User: The target is a PIN domain-containing protein from Actinomycetes, and the binder is a nanobody.

Target sequence: MRNVIFLDTSVVCNIIPVPGLDQNSEEIKLEMANQMKSGTDFILPITTVIETGNHIAQVPNGDLRRTTAERFRSTLQMVIEGKAPWILHDIPWDKDFLMRFLAGAGTGSTYVEHATSQVGAGDLCILTEREQYADRTGINAGIWTLDRGLDAYNL

Starting nanobody: QVQLVESGGGSVQAGGSLRLSCAASGYTDSAYIMAWFRQAPGKGDERVAVIITDDGSTNYADSVKGRFTISQDNAKNTVYLQMNSLKPEDTALYYCASKEVGRTPGGPINWGQGTQVTVSS

A model of the two together, with the target as the first chain:
């Protein structure tokens, strides 16, 4: 049985790790290893890539910023190569994506309602990408996040 | 082993109110995501309300906003769904679900068996 999980920024920052955003790194890396043993595949949503990259660029120490960027580059190279546990999820930024995003990605709340309740656009993009993935593949992917609001959509 | 037991269902006239309860047992000291779902005849499942137990944050489906309220009593490990201004289209089997908030992807989801709500004209 195929198990697929979208990773959000909070989890990825612990995996790289990103200095200052890595408080749970040991626990998260151990769990990542356990998931890999169970045959789980991971997807990096585009918003996770952008947000993690932005965090890396804000690391104050130049040497740490450089070495952190090197680690993220290596991870992205593995995604490009389709090296386990990574799946490259090549989803177009198009009309269908934006229509799903504005409609709320099947959550029962629109983008405006989510934004009004202080739910971030990055989270809604992850949910939108997961909805498109499910429609294309039939796979209801999980979301691995430390954000309790986003974790609720694993229900 | 987490178990969820719903109660409070029944028959009510349109415009009336009901309060559903979801009593949980077997919980650890962790935070939980608790949700109410409903399944109307011939329709798919709809998540109507969510609460996160440690900070009390909530979310509602558009179809019930302003009419339904989810709340909790953490001392009793019980979540409530107050349903006001009920309409015939609210007729459904209502059931609760829970998931432990955690750093582990895909932690187990616990499901209740449900309680029937019938709203007549």
């Amino acid at each position: 049985m195929r198990n697929v999980i979208f990773l959000d920024t909070s989890v990825v920052c612990n995996i790289i790790p990103v200095p200052g955003l890595d408080q749970n790194s040991e626990e998260i890396k151990l769990e990542m290893a356990n998931q890999m043993k169970s045959g789980t595949d991971f997807i990096l949503p585009i918003t996770t890539v952008i947000e993690t990259g932005n965090h890396i660029a804000q690391v104050p120490n130049g040497d740490l910023r450089r070495t952190t960027a090197e680690r993220f580059r290596s991870t992205l190279q593995m995604v490009i190569e389709g090296k386990a546990p990574w799946i490259l999820h090549d989803i177009p930024w198009d009309k269908d994506f934006l229509m799903r995003f504005l409609a709320g990605a099947g959550t029962g709340s629109t983008y405006v309602e989510h934004a009004t309740s202080q739910v971030g656009a990055g989270d809604l993009c992850i949910l939108t990408e997961r909805e498109q993935y499910a429609d294309r593949t039939g796979i209801n992917a999980g979301i691995w996040t430390l954000d309790r609001g986003l974790d609720a959509y694993n229900l | 082993q987490v178990q969820l037991v719903e109660s409070g269902g029944g028959s009510v006239q349109a415009g009336g109110s009901l309060r559903l309860s979801c009593a949980a047992s077997g919980y650890t000291d962790s935070a939980y995501i608790m949700a109410w779902f409903r399944q109307a005849p011939g329709k798919g499942d709809e998540r109507v309300a969510v609460i996160i137990t440690d900070d009390g944050s909530t979310n509602y489906a558009d179809s019930v906003k302003g009419r339904f309220t989810i709340s909790q009593d953490n001392a009793k490990n019980t979540v409530y769904l107050q349903m006001n201004s009920l309409k015939p289209e609210d007729t459904a089997l209502y059931y609760c679900a829970s998931k432990e908030v955690g750093r582990t992807p895909g932690g187990p989801i616990n499901w209740g068996q449900g309680t029937q709500v019938t709203v007549s004209s």

Where do they meet?

Advisor: The site includes the target's helix bearing E27, E31 and Q35, strand residues I5 and W144, and the C-terminal stretch from R148 to L155. The nanobody's CDR3 reaches all three, while CDR1, CDR2 and the framework gather mainly at the C-terminal stretch. Numbering is sequential along each chain, without an antibody scheme. All structures and changes in binding are computed predictions, not measurements.

User: What does G106N+G107T do?

Advisor: It outperforms the starting design in silico and becomes the reference, on which further mutations are made. Neither CDR3 glycine has a stable target contact. N106 now hydrogen-bonds to target Q35, T107 stays unengaged, and binder A35 comes against target L155. The new bond may help, as may a stiffer loop, but the mutations aren't tested separately.

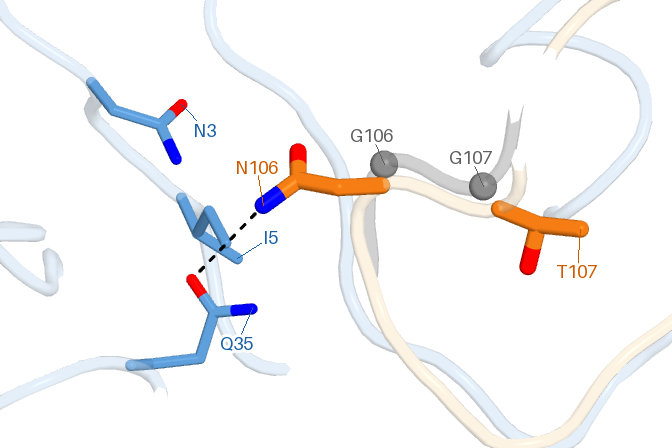
G106N+G107T near target N3, I5 and Q35, with old side chains gray, new ones orange and target residues blue. The close-ups each come from a single predicted structure, whose polar contacts are dashed; the text goes by what most predictions agree on, which may be fewer bonds.

User: How about K99R?

Advisor: This underperforms the reference by a wide margin in silico. CDR3's K99 forms a salt bridge with target D151 and lies against N154. Arginine keeps the charge but has a bulkier tip that may fit poorly, though no reliable pose emerges to confirm that.

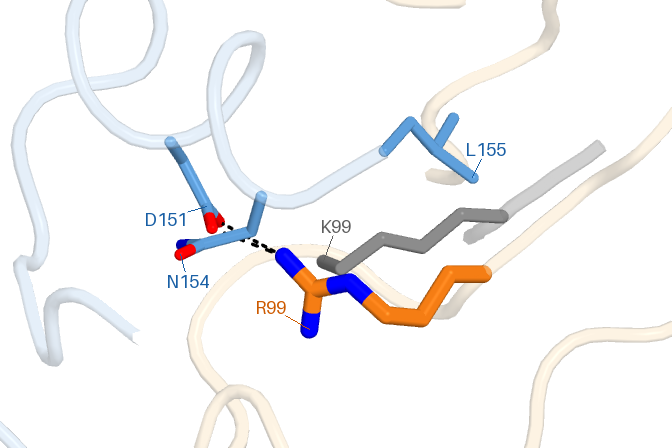
K99R beside target D151, N154 and L155.

User: And I52V?

Advisor: It underperforms in silico. In CDR2, I52 only grazes target R148, G149 and A152, while the shorter valine rests on R148. Binder K65 gains a hydrogen bond to target S109, but binder R103 and P105 lose packing against target L146 and E31, respectively, which may outweigh it.

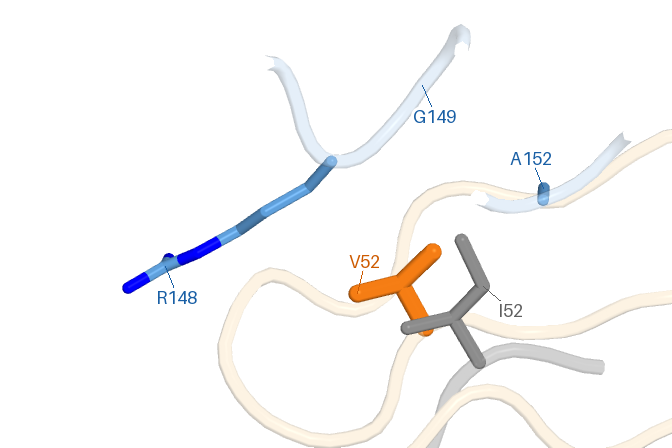
I52V with target R148, G149 and A152.

User: What happens with I52Q+N59V?

Advisor: The design underperforms badly in silico. Both original CDR2 residues touch the target lightly, I52 around R148 and N59 at target T107, S109 and Y153. The mutant can't be placed with confidence, so contacts offer no explanation.

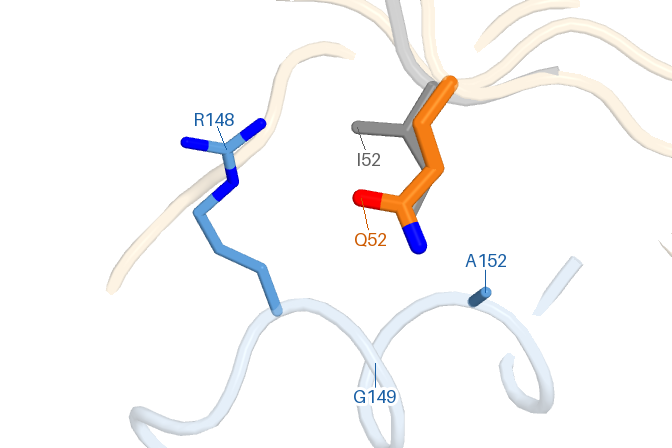
I52Q near target R148, G149 and A152.

User: What does T104K do?

Advisor: It outperforms in silico and is the new reference. Like threonine, this CDR3 lysine leans on target E31. No salt bridge appears, but a positive charge plausibly suits this acidic helix. Binder R103 also gains packing against target E27, and binder D62 a backbone hydrogen bond with target G108.

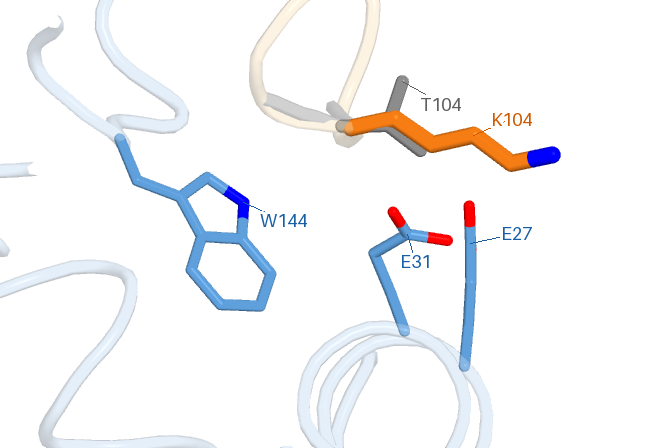
T104K with target E27, E31 and W144.

User: How does K104V+T107G fare?

Advisor: In silico, it underperforms. V104 touches target Q35 and W144 as well as E31, and binder position 107 remains free. Despite some new contacts elsewhere, the two gained with T104K disappear. Lost charge or a looser loop could be responsible.

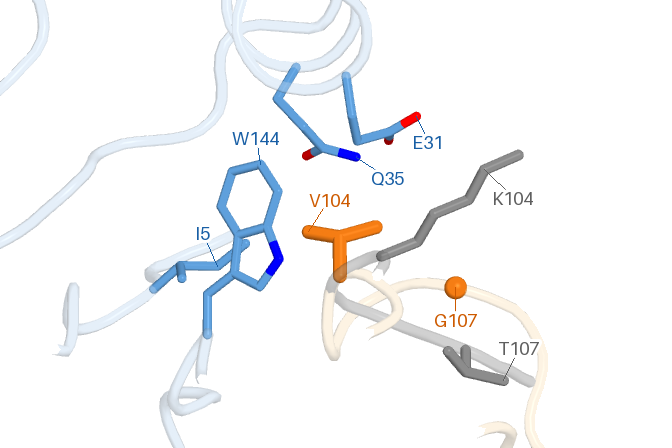
K104V+T107G near target I5, E31, Q35 and W144.

User: And N59W+K99Y?

Advisor: That pair underperforms heavily in silico. W59 settles against target T107, where N59 only brushed S109 and Y153. Y99 still meets target N154 and L155, but trades the salt bridge to D151 for a hydrogen bond. Losing that charge pair is a likely cost, though W59 may contribute.

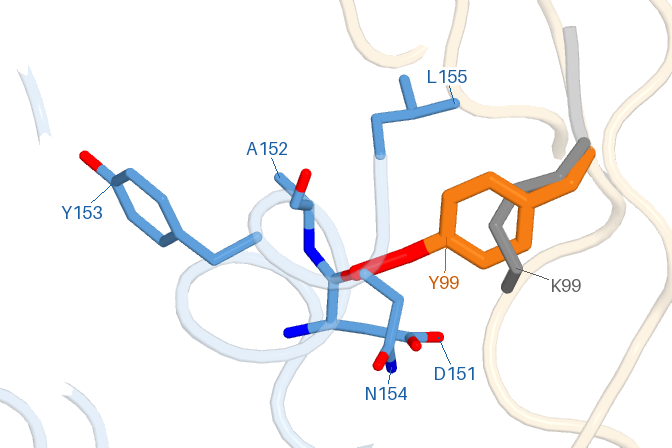
K99Y beside target D151 through L155.

User: What about V101K+K104H?

Advisor: It underperforms the reference by far in silico, with no dependable pose. In the reference, CDR3's V101 rests against target R148 and K104 against target E31. Lysine at 101 might repel R148, while histidine at 104 gives up most of the charge near E31.

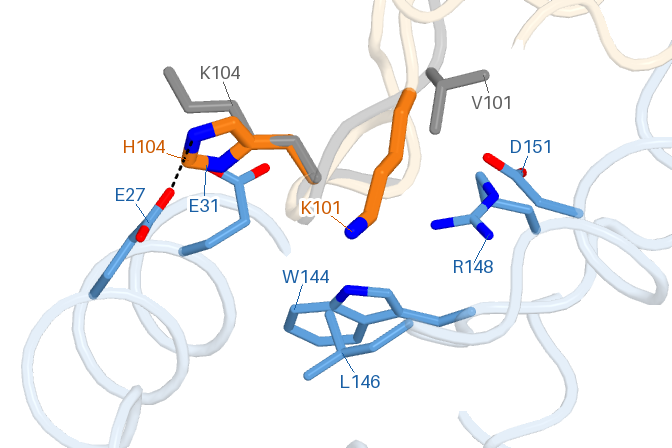
V101K+K104H with target E27, E31, R148 and D151.

User: What comes of P105V+I109V?

Advisor: This CDR3 design underperforms in silico. P105 nestles among target I5, E31, Q35 and W144. Valine keeps those neighbours, now meeting E31 through a backbone hydrogen bond, and V109 touches target L155 as isoleucine does. The contacts explain little; proline's rigidity or isoleucine's bulk may matter.

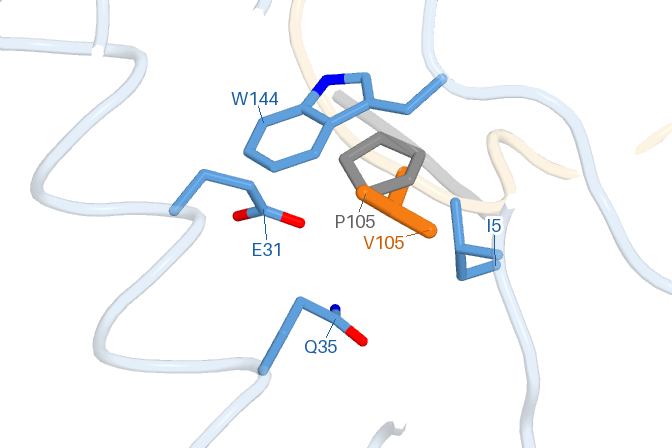
P105V among target I5, E31, Q35 and W144.

User: How about I52N?

Advisor: It underperforms in silico. Both residues lie against target R148, so the partner is unchanged. Since valine also falls short, isoleucine's combination of size and hydrophobicity may better suit the arginine's hydrocarbon stem.

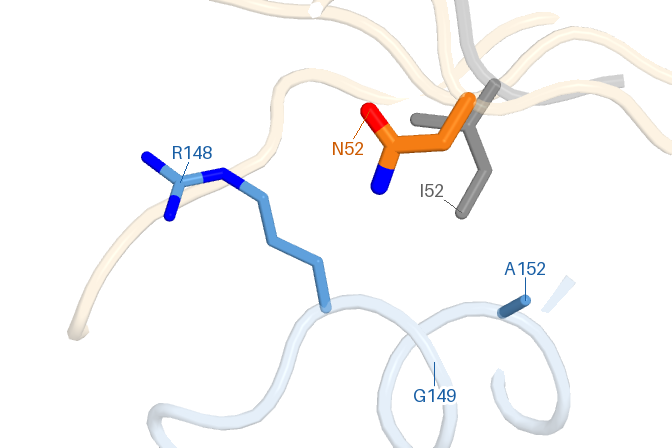
I52N beside target R148, G149 and A152.

User: And G56D+K99R?

Advisor: Together they underperform in silico. CDR2 position 56 has no lasting target contact either way. R99 keeps the salt bridge to target D151 and the contact with N154, but loses L155. With K99R alone also losing, charge seems insufficient without lysine's shape.

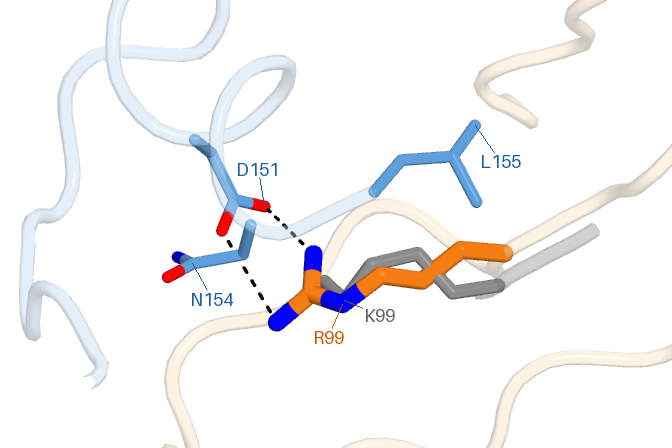
K99R with target D151, N154 and L155.

User: What does P105T+N106I do?

Advisor: The result underperforms in silico. N106 touches target I5 in the reference, whereas I106 takes over proline's place among I5, E31, Q35 and W144, and T105 sits on target E27 and E31. Binder I33, F37 and R47 each lose a contact with the target's C-terminal stretch, suggesting that the shifted loop disturbs the wider fit.

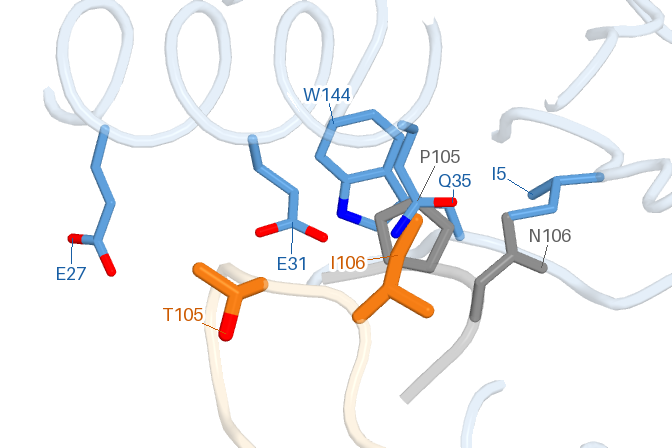
P105T+N106I near target I5, E27, E31, Q35 and W144, with the old binder laid onto the new pose.

User: How does K99V fare?

Advisor: It underperforms severely in silico. Valine still reaches target L155 but loses N154 and the D151 salt bridge, and binder D62 loses its bond to target G108. This single mutation supports the idea that position 99 needs lysine's reach and charge.

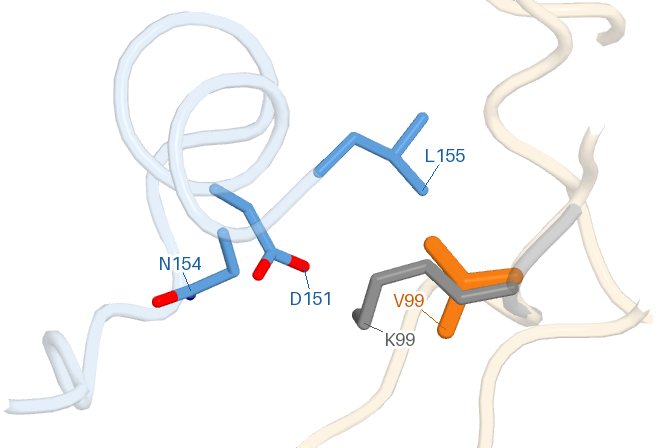
K99V near target D151, N154 and L155.

User: What about V101E+K104M?

Advisor: In silico, the pair underperforms. E101 adds a salt bridge to target R148, which valine simply rests on. M104 touches target E27 as well as E31, while binder R103 loses its packing on E27. The new bridge may not repay the loss of lysine's charge or valine's hydrophobic surface.

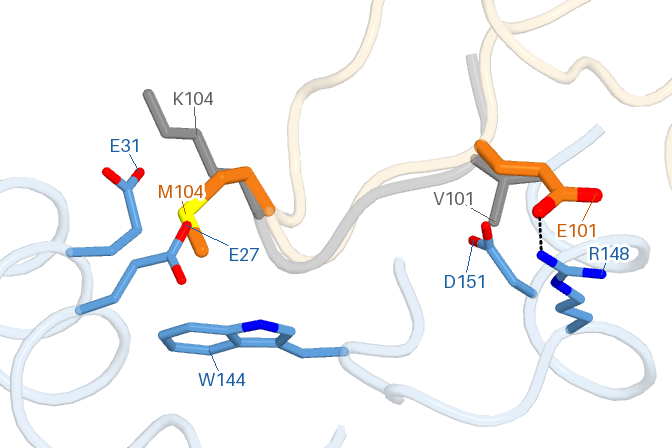
V101E+K104M with target E27, E31, R148 and D151.

User: And R103Y+K104V?

Advisor: This underperforms the reference in silico. Y103 retains arginine's backbone hydrogen bond to target W144 and packing against E27 and L146, but loses N24 and the E27 salt bridge. V104 still touches target E31. Removing two positive charges beside an acidic helix probably hurts.

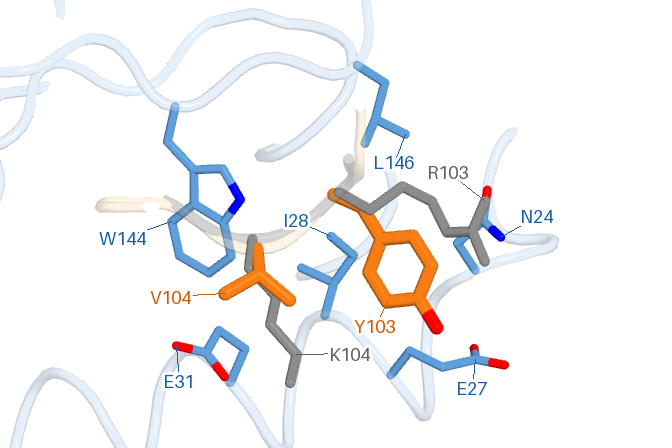
R103Y+K104V beside target N24, E27, E31, W144 and L146.

User: What happens with D54W+K104W?

Advisor: It underperforms drastically in silico, and its pose is uncertain. CDR2's D54 forms a salt bridge with target R148, and K104 lies on target E31. Tryptophans remove both charges and add bulk, either of which could disrupt the fit.

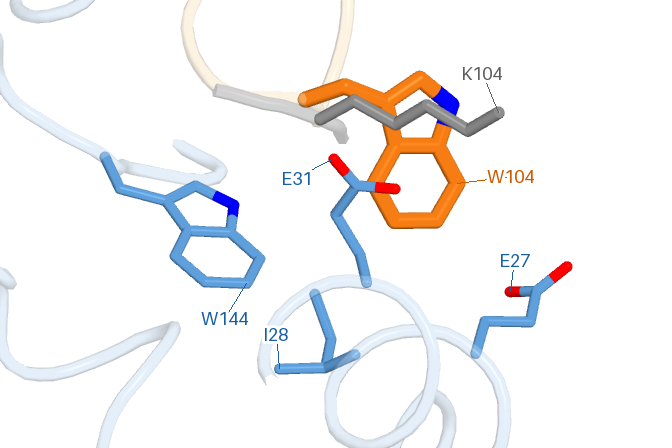
K104W near target E27, I28, E31 and W144.

User: How about D29Y+G102I?

Advisor: It outperforms in silico and becomes the reference. CDR1 position 29 makes no stable target contact before or after. CDR3's G102 skims target T145 and D151, whereas I102 has no steady partner, and binder D62 loses its bond to target G108. The contacts don't explain the gain, though altered loop shape is possible.

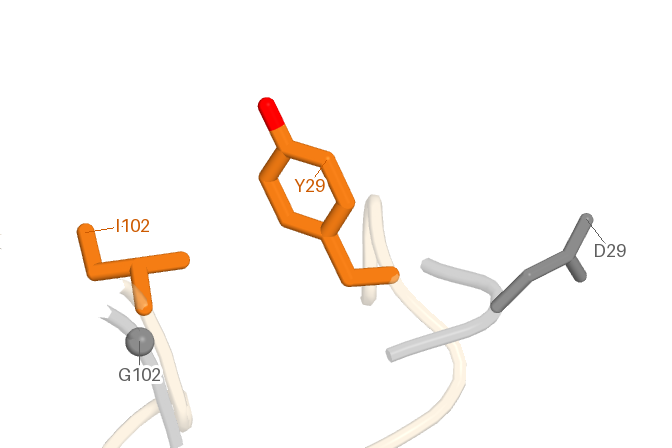
D29Y+G102I, with no target residue close enough to draw.

User: Which design is best overall?

Advisor: The one carrying D29Y+G102I+T104K+G106N+G107T. It far outperforms the starting design in silico, with a moderately confident predicted interface. Here N106 hydrogen-bonds to target N3 and rests against I5.

Final nanobody: QVQLVESGGGSVQAGGSLRLSCAASGYTYSAYIMAWFRQAPGKGDERVAVIITDDGSTNYADSVKGRFTISQDNAKNTVYLQMNSLKPEDTALYYCASKEVIRKPNTPINWGQGTQVTVSS

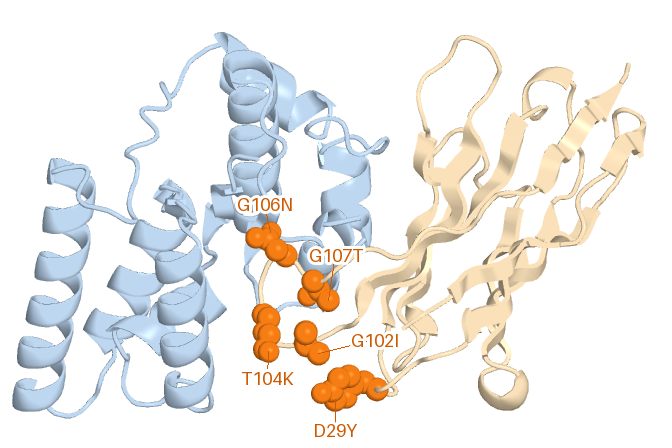
The final complex, with the target pale blue, the binder pale orange and side chains that differ from the start as orange spheres.

User: What does this target want from a binder?

Advisor: The predictions favor complementary charges: binder K99 at target D151, binder D54 at target R148, and binder R103 and K104 along target E27 and E31. Single mutations support the lysines at 99 and 104, while the evidence for D54 and R103 comes from pairs.

They also favor keeping the nonpolar packing, with binder I52 and V101 against target R148, and binder P105 against target I5 and W144. Binder I33, F37 and I109 surround target L155, and binder R47 hydrogen-bonds to the backbone of target A152. The binder's N106 with T107, and Y29 with I102, are favored as pairs.

The predictions argue against replacing K99, even with arginine, making position 52 smaller or polar, stripping positive charge from 103 and 104, or displacing P105, even when the mutant offers new contacts.